Substitutions in a minibinder against an Alcaligenaceae alpha/beta fold hydrolase

The binder covers a nonpolar patch formed by the hydrolase's N-terminal strand and a nearby helix, along with flanking loops rich in glycine and acidic residues. It has 93 residues and meets this surface with its first and third helices.

Target: MLRIRPARPAEPTFAFFPHAGATALSIGRLLTALPPQAGVAVADLPRGGGLDDGTPPRQAAAAAQALAQGLAALFEQDARAPRLVLVGNSYGALLAYETAWHLLDTALSPERLVVSGFRAPVLPPADPPLYRLPLPQLRAELSARYGGPHDDGGSAWGGELGAEALRADLQACDTYRHARAGRLPLPIDVLRLTRDTSTPLEDLRAWQSVTDRPLRMADCAAGHFPWAEAPELIARTLVHLTQAT

Starting binder: DEEKEEIRKFKIADLEDVMNDFEAFIKYFKKEGKDSAANILRKFLKMARKRYEEFEDDDDDDKDKDKKKDKDKDVDDFFKDAQKFFRFLIKKD

Predicted complex (target, then binder):
């Protein structure tokens, strides 16, 4: 975890969990759209390959445990526990969900989980796994399923440098099997990405099965990569969701 | 090679993404009054633009495979340095 900006007193800290293969750089546009009083943190897992000297985790449980420990380290010296909001997109939604479980018995218990672009964690993957494909076929299939974050058709999935991280994140996502007993004792908000056809509405509604609170759903006019495509819309939506509580 | 041209397109897209992400963080650092961090990141952005132009402006005159390998390695080294530098800037603050 990297803390980009501390929250002002009584303001929420948003902890962002981006899509598979992403780096901490992926939140730059969203960061500039968020109000300056809000705290911002972002997932920063080892990426390997040409990106760093670390080994990217290939299991969602291991990644989520490391991210929870990273959050604890960020706030260790803070005088007050943060108002923590976990925000995940795609694979990052699964990571944020699993991270929330690690935080429940701590001062960092999240106020809320906000998810987008991903099926409920209890559901199996709908499509065959991609992480073993040669890189050209892997990227072609990802682009066909999810598109990209740029209007010009640029790649959302990185190049050869990010291939190890992308494969590791996809493997962690595709091999994940839900093993949590019970439901999270916190609200979950689902951002329905109206231009993203990769996740059926029924699969988004199934997020109700993993929380003991009434699910909220908000429509967002964006594709599968909303933080880059519509950063102002996402920032306003996050502010509204956290003010309404 | 069609496969090699496909890989080249992916590296160009990676450079575009990094340039966009650096511009967003430069704007953030300026808004926060962190001019030193913004100026250093601008130097990385300038280096990224130079690599991007060298890759995109390839007329296919470079039939020398060794020169093409050197350009690919230069892009790879740039991405690794950029990631390492970004983590340093954030942790320093």
């Amino acid at each position: 975890m990297l803390r980009i900006r501390p929250a002002r007193p009584a303001e929420p800290t948003f902890a962002f969990f981006p899509h598979a293969g992403a780096t901490a750089l992926s939140i730059g546009r969203l960061l500039t759209a968020l109000p300056p009083q809000a705290g911002v943190a972002v997932a920063d897992l080892p990426r390997g390959g040409g990106l760093d000297d670390g080994t990217p985790p290939r299991q969602a449980a291991a990644a989520a445990q490391a991210l929870a420990q990273g959050l604890a380290a960020l706030f260790e010296q803070d005088a007050r526990a943060p108002r923590l909001v976990l925000v995940g997109n795609s694979y990052g939604a699964l990571l944020a969900y699993e991270t929330a479980w690690h935080l429940l018995d701590t001062a960092l218990s999240p106020e809320r989980l906000v998810v987008s672009g991903f099926r409920a964690p209890v559901l199996p993957p709908a499509d065959p796994p991609l992480y073993r494909l040669p890189l050209p076929q892997l990227r072609a299939e990802l682009s066909a399923r999810y598109g990209g974050p740029h209007d010009d058709g640029g790649s959302a999935w990185g190049g050869e440098l990010g291939a190890e991280a992308l494969r590791a994140d996809l493997q962690a996502c595709d091999t994940y099997r839900h093993a949590r007993a019970g439901r999270l004792p916190l609200p979950i908000d689902v951002l329905r990405l109206t231009r993203d056809t990769s996740t059926p509405l029924e699969d988004l509604r199934a997020w109700q099965s993993v929380t003991d609170r009434p699910l909220r759903m908000a429509d967002c006019a964006a594709g599968h990569f909303p933080w880059a495509e519509a950063p102002e819309l996402i920032a306003r939506t996050l502010v509204h969701l956290t003010q309404a509580t | 090679d069609e496969e090699k041209e496909e890989i080249r397109k992916f590296k160009i897209a990676d450079l575009e993404d990094v340039m966009n992400d650096f511009e967003a963080f430069i704007k953030y650092f300026k808004k926060e009054g962190k001019d030193s961090a913004a100026n250093i990141l601008r130097k990385f952005l300038k280096m990224a633009r130079k690599r991007y132009e060298e890759f995109e402006d390839d007329d296919d005159d470079d039939k020398d495979k060794d020169k093409k390998k050197d350009k690919d390695k230069d892009v790879d080294d740039f991405f690794k340095d950029a990631q390492k530098f970004f983590r340093f800037l954030i942790k320093k603050d």

All structures and binding outcomes here are computational estimates, and none has been measured. Each variant is made from, and compared with, the best design so far, called the reference. Substitutions always refer to the binder.

1. Q: Binder F25, in helix 1, rests against target I4, L25, G28 and L31. Does F25V confer improved recognition of the target? A: No, predicted recognition worsens sharply. The variant cannot be placed on the target with confidence. Valine is probably too short to fill the nonpolar patch that the ring covers. The starting design remains the reference.

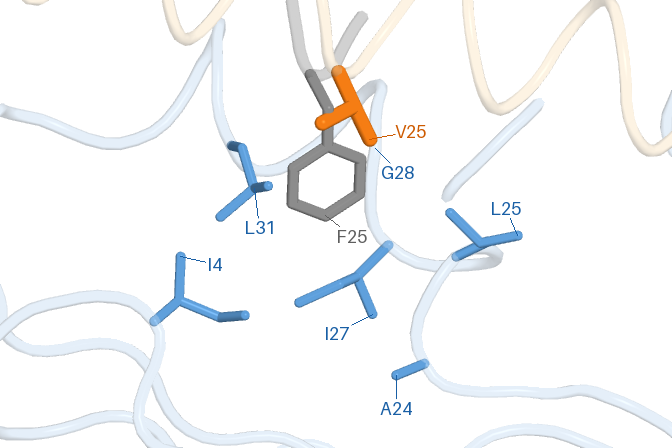
F25V near target I4, L25, G28 and L31, with the old side chain gray, the new one orange and target residues blue. Dashes in these pictures mark polar contacts in a single prediction; a bond that most other predictions lack is treated as absent in the text.

2. Q: Binder D14, in helix 1, touches target G158 and hydrogen-bonds to the G159 backbone. Does D14A make this a better binder? A: Yes, a far better one in the prediction, and it becomes the reference. Alanine only grazes target G159 and E160, and the binder shifts. Binder E6 gains target P136 and a salt bridge to R139, while binder D76 and F79 leave target L161. Removing a negative charge beside target E160 may outweigh the lost hydrogen bond.

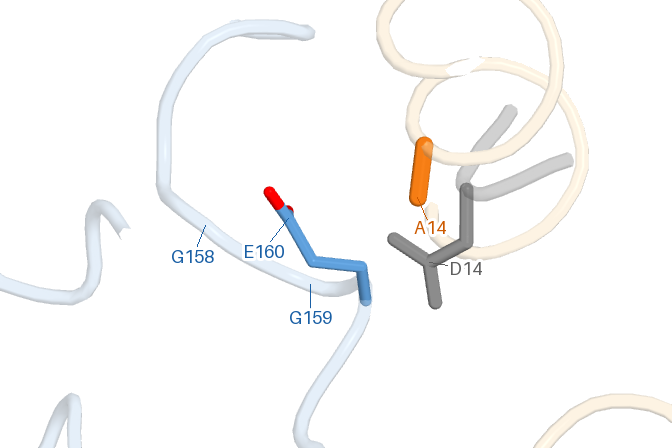
D14A beside target G158, G159 and E160.

3. Q: Binder A14 grazes target G159 and E160, binder A24 touches target G28 and R29, and binder F25 covers the nonpolar patch. Is it true that A14N+A24H+F25S would leave binding unaffected? A: No, predicted binding drops steeply, and no reliable pose emerges. Losing the F25 ring is a plausible cause, given variant 1, but the other substitutions may contribute.

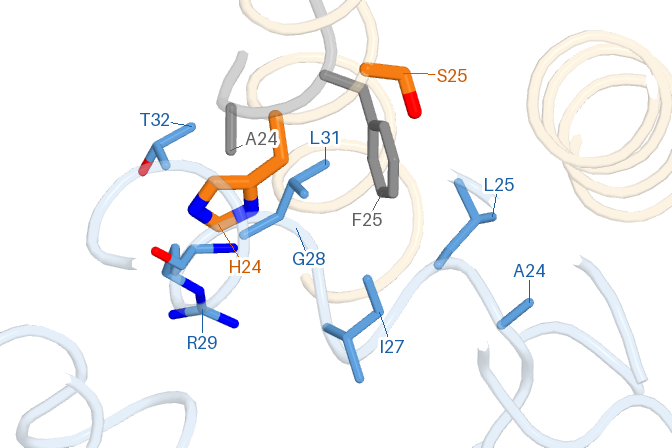
F25S and A24H, overlaid on the reference pose, near target L25, G28, R29 and L31.

4. Q: Binder I7 has no stable contact, binder Y28 lies against target I4, R5 and L31, and binder F79, in helix 3, touches target E160. Does I7L+Y28I+F79R improve, impair or maintain binding? A: It likely impairs it severely. In a shifted pose, L7 reaches target R139, I28 keeps only target L31, and R79 hydrogen-bonds to the target G158 backbone. Binder E6 loses its salt bridge. Giving up two aromatic rings may cost more than the new contacts return, though no substitution is isolated.

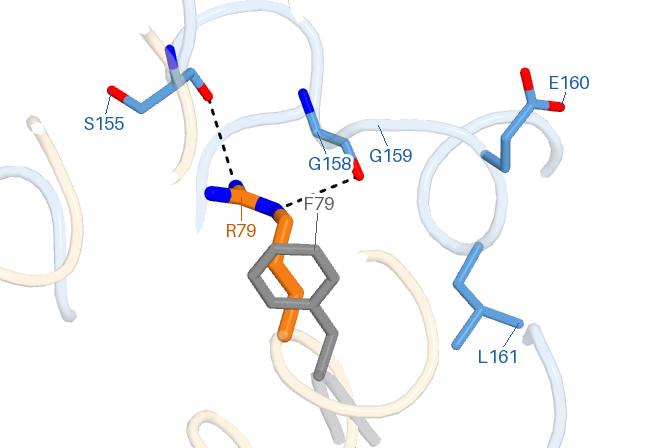
F79R beside target G158, G159, E160 and L161.

5. Q: Binder Y28 spans target I4, R5 and L31. Would Y28H alone be a gain or a loss for binding? A: Neither, by the prediction. Histidine keeps target R5 and L31 but not I4, and binder E6 loses target P136 and R139. A smaller flat ring seems an adequate stand-in. The reference keeps tyrosine.

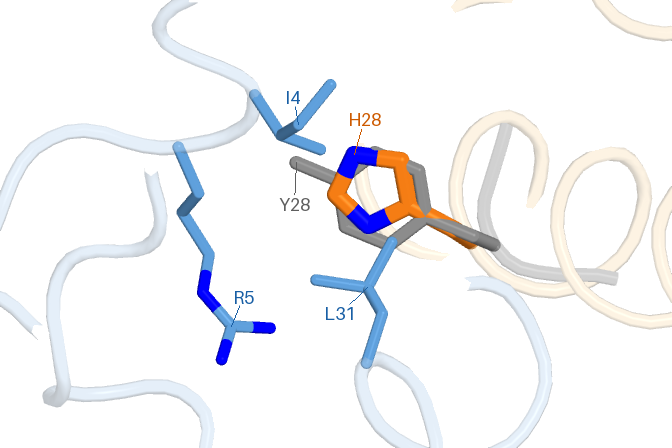
Y28H with target I4, R5 and L31.

6. Q: In helix 1, binder N20 touches target R29, binder A24 touches target G28 and R29, and binder Y28 meets target I4, R5 and L31. Does N20L+A24G+Y28H confer improved recognition? A: Yes, predicted recognition improves, and this becomes the reference. L20 lies against target R29, G24 skims target G28 and T32, and H28 retains the tyrosine's partners. Binder D21 gains a hydrogen bond to the target G28 backbone, and binder K27 reaches target T32. Glycine may let the helices sit closer, while leucine suits arginine's nonpolar stem. Y28H alone was neutral, but the credit within this combination cannot be divided.

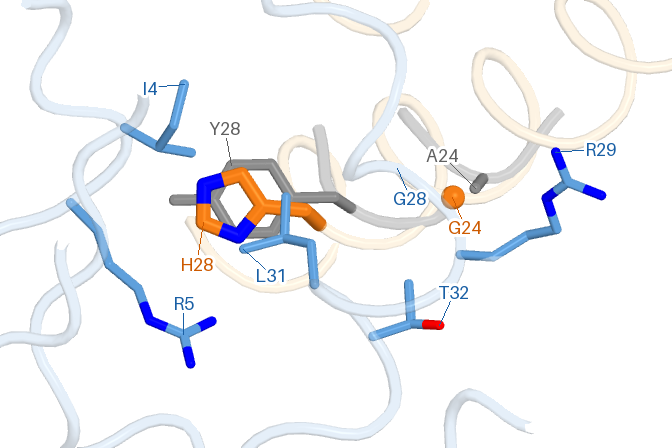
Y28H and A24G near target I4, R5, G28, R29, L31 and T32.

7. Q: Binder F25 covers the nonpolar patch, and binder D76 has no lasting contact. Binder R87, in helix 3, forms salt bridges with target D44 and D53 and hydrogen-bonds to the L45 backbone. Does F25D+D76E+R87L make a better binder? A: No, it is predicted to be far worse, with no dependable pose. Placing a charge on the nonpolar patch and removing the partner of the target's aspartates could each be damaging.

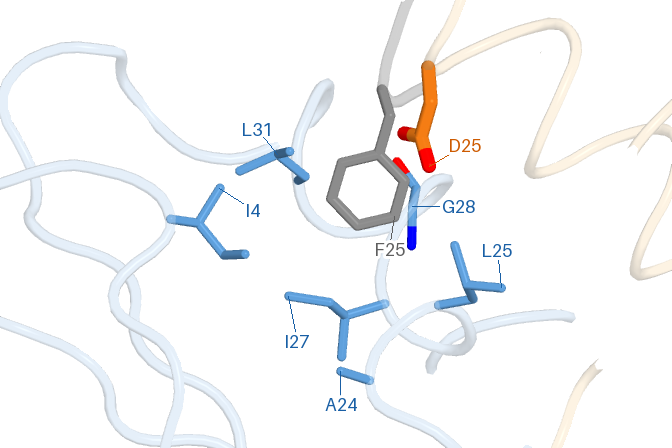
F25D, overlaid on the reference pose, among target I4, L25, I27, G28 and L31.

8. Q: Binder H28 sits against target I4, R5 and L31. Is it true that H28K would leave binding unaffected? A: No, computed binding falls drastically, and the model finds no convincing pose. Tyrosine and histidine both offer a flat ring here, whereas lysine is flexible and probably brings an unwelcome positive charge near target R5.

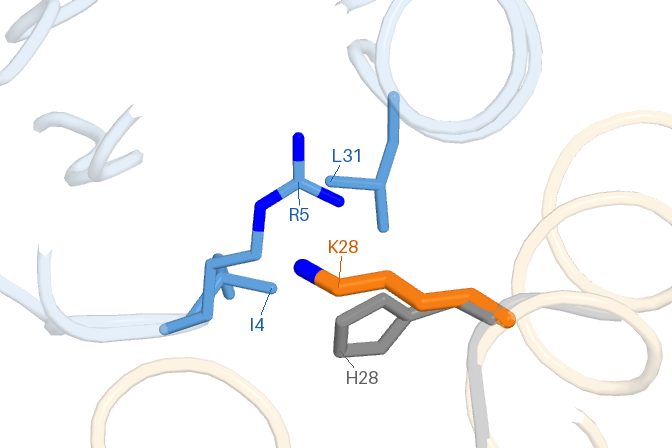
H28K, overlaid on the reference pose, near target I4, R5 and L31.

9. Q: Binder D17 forms a salt bridge with target R29 and a hydrogen bond with H150. In helix 3, binder K84 touches target L51, and binder F86 touches target A24 and L25. Does D17E+K84L+F86Y improve, impair or maintain binding? A: It likely impairs it greatly. The substituted residues keep their partners, except that E17 loses target H150. Glutamate may be too long, or tyrosine's hydroxyl unsuited to nonpolar surroundings, but the contacts hardly explain so large a drop.

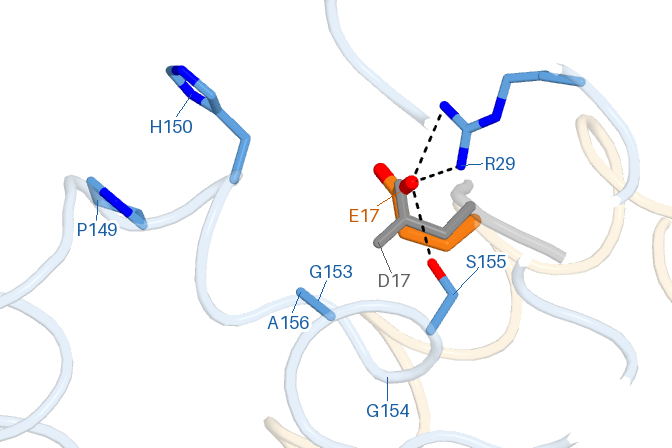
D17E near target R29 and H150.

10. Q: Binder R49, in helix 2, makes no consistent contact with the target. Would R49Q be a gain or a loss? A: Neither is predicted. Glutamine also stays clear of the target, which probably explains the tolerance, although binder F10 picks up target W157. The reference is unchanged.

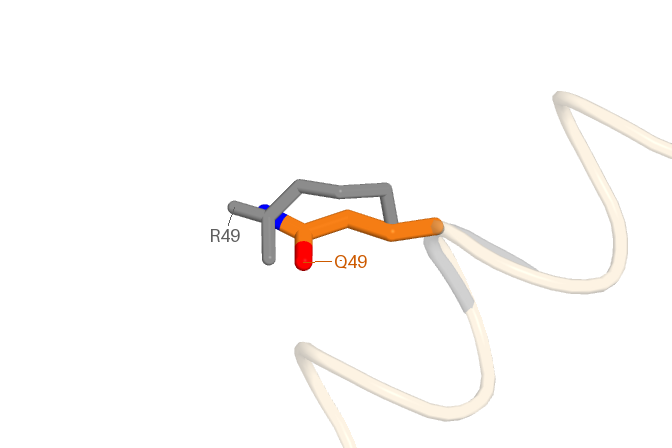
R49Q, with no target residue close enough to draw.

11. Q: Binder E3 touches target P136, and binder F10 touches target R139 and G154. Binder D21 lies against target L25 and S26, hydrogen-bonds to the G28 and R29 backbone, and forms a salt bridge with R29. Does E3L+F10T+D21F confer improved recognition? A: No, predicted recognition worsens greatly. L3 keeps target P136 and T10 keeps target R139, but F21 only rests on target L25 and S26. A phenyl ring cannot replace aspartate's polar bonds, making D21F a likely, though unisolated, cause. New contacts elsewhere with target W157 do not compensate.

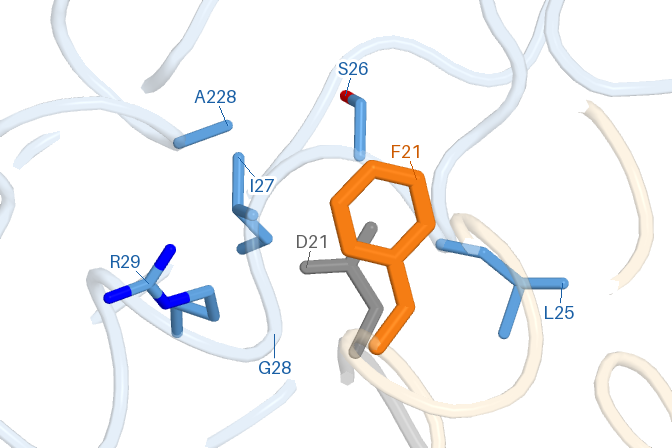
D21F beside target L25, S26, G28 and R29.

12. Q: Binder N39, in helix 2, has no regular target partner. Does N39A make a better binder? A: No, it is predicted to be about the same. Alanine likewise lies outside the interface, and binder E6 slips off target P136 at no evident cost. N39 stays.

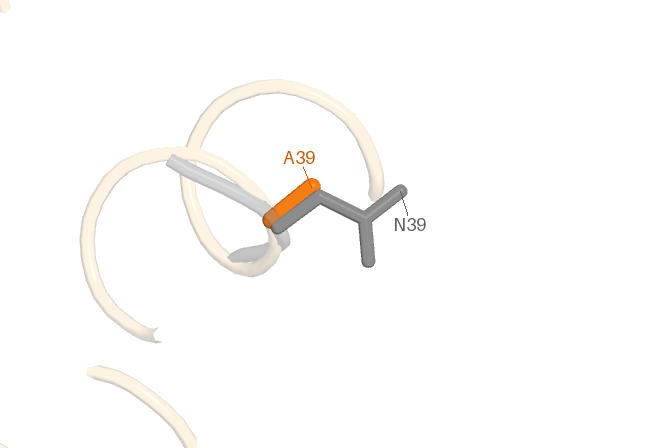
N39A, with no target residue within drawing range.

13. Q: Binder D93, at the C-terminus, has no stable target contact. Is it true that D93Q would leave binding unaffected? A: Yes, predicted binding is essentially unaffected. Glutamine finds no partner either, so the charge here seems unimportant. Binder R87 adds packing against target D44, but the reference stands.

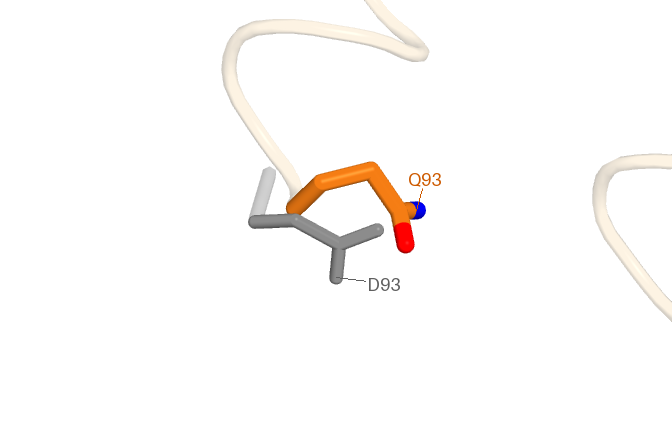
D93Q, with no target residue near enough to show.

14. Q: Binder F22, K27 and F79 touch target L25, T32 and E160, respectively. Does F22Y+K27H+F79K improve, impair or maintain binding? A: It likely impairs it heavily. Y22 and H27 keep their partners, while K79 merely brushes target G159 and L161 and forms no salt bridge with E160. As in variant 4, losing the ring at binder position 79 may matter, but both variants carry other substitutions.

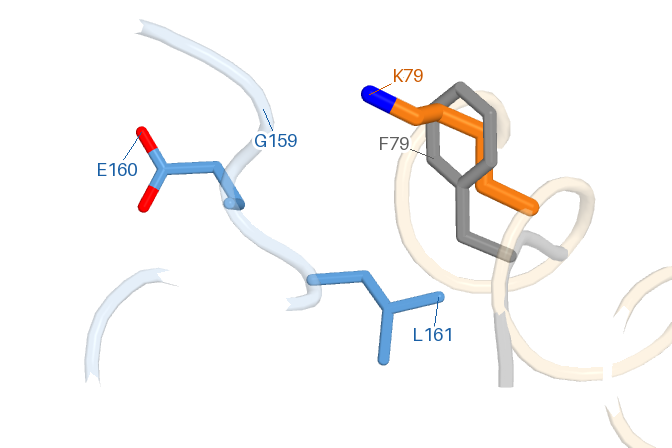
F79K near target G159, E160 and L161.

15. Q: Binder F10, in helix 1, lies against target R139 and G154. Would F10Q be a gain or a loss? A: Neither, as modelled. Glutamine still packs against target R139 and adds a hydrogen bond to it, perhaps offsetting the lost ring. Binder E6 and F79 lose target P136 and E160. The reference keeps F10.

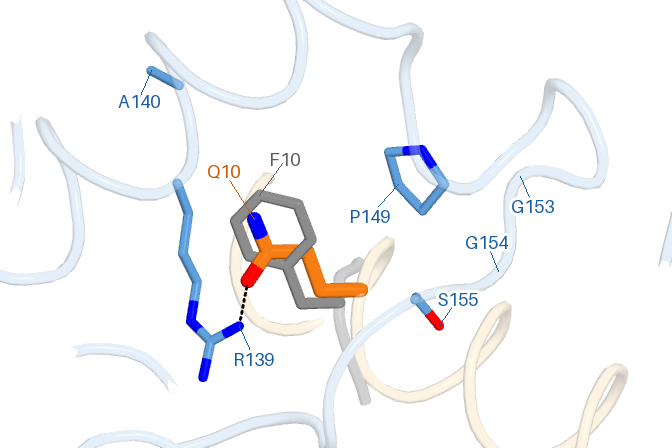
F10Q near target R139 and G154.

The best design overall is variant 6, which carries D14A+N20L+A24G+Y28H. It has a confidently modelled interface and is predicted to bind far better than the starting design.

Final binder: DEEKEEIRKFKIAALEDVMLDFEGFIKHFKKEGKDSAANILRKFLKMARKRYEEFEDDDDDDKDKDKKKDKDKDVDDFFKDAQKFFRFLIKKD

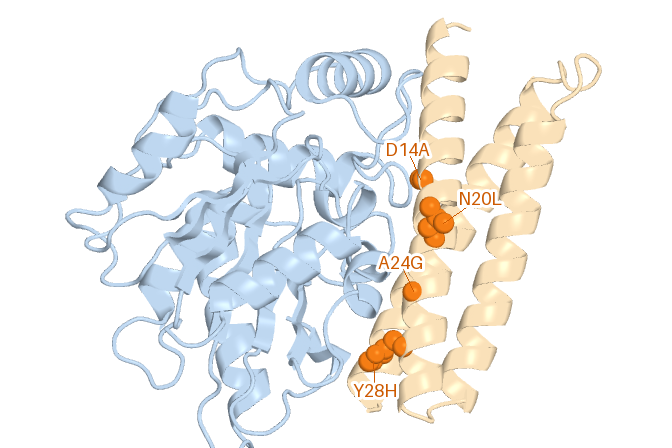
The final complex, with the target pale blue, the binder pale orange and side chains that differ from the start as orange spheres.

The predictions favor a large nonpolar ring at binder position 25, covering target I4, L25 and L31, and a flat ring, histidine or tyrosine, at binder position 28. They favor alanine over aspartate at binder position 14, beside target E160. Leucine at binder position 20 and glycine at 24 help as part of a combination.

Evidence from combined substitutions, and so less certain, supports keeping binder D17 and D21 facing target R29, binder R87 facing target D44 and D53, and phenylalanines at binder positions 22, 79 and 86. Binder position 10 accepts glutamine, and positions 39, 49 and 93 tolerate the changes tried. The clearest things to avoid for predicted binding are a small side chain at binder position 25, lysine at 28 and aspartate at 14.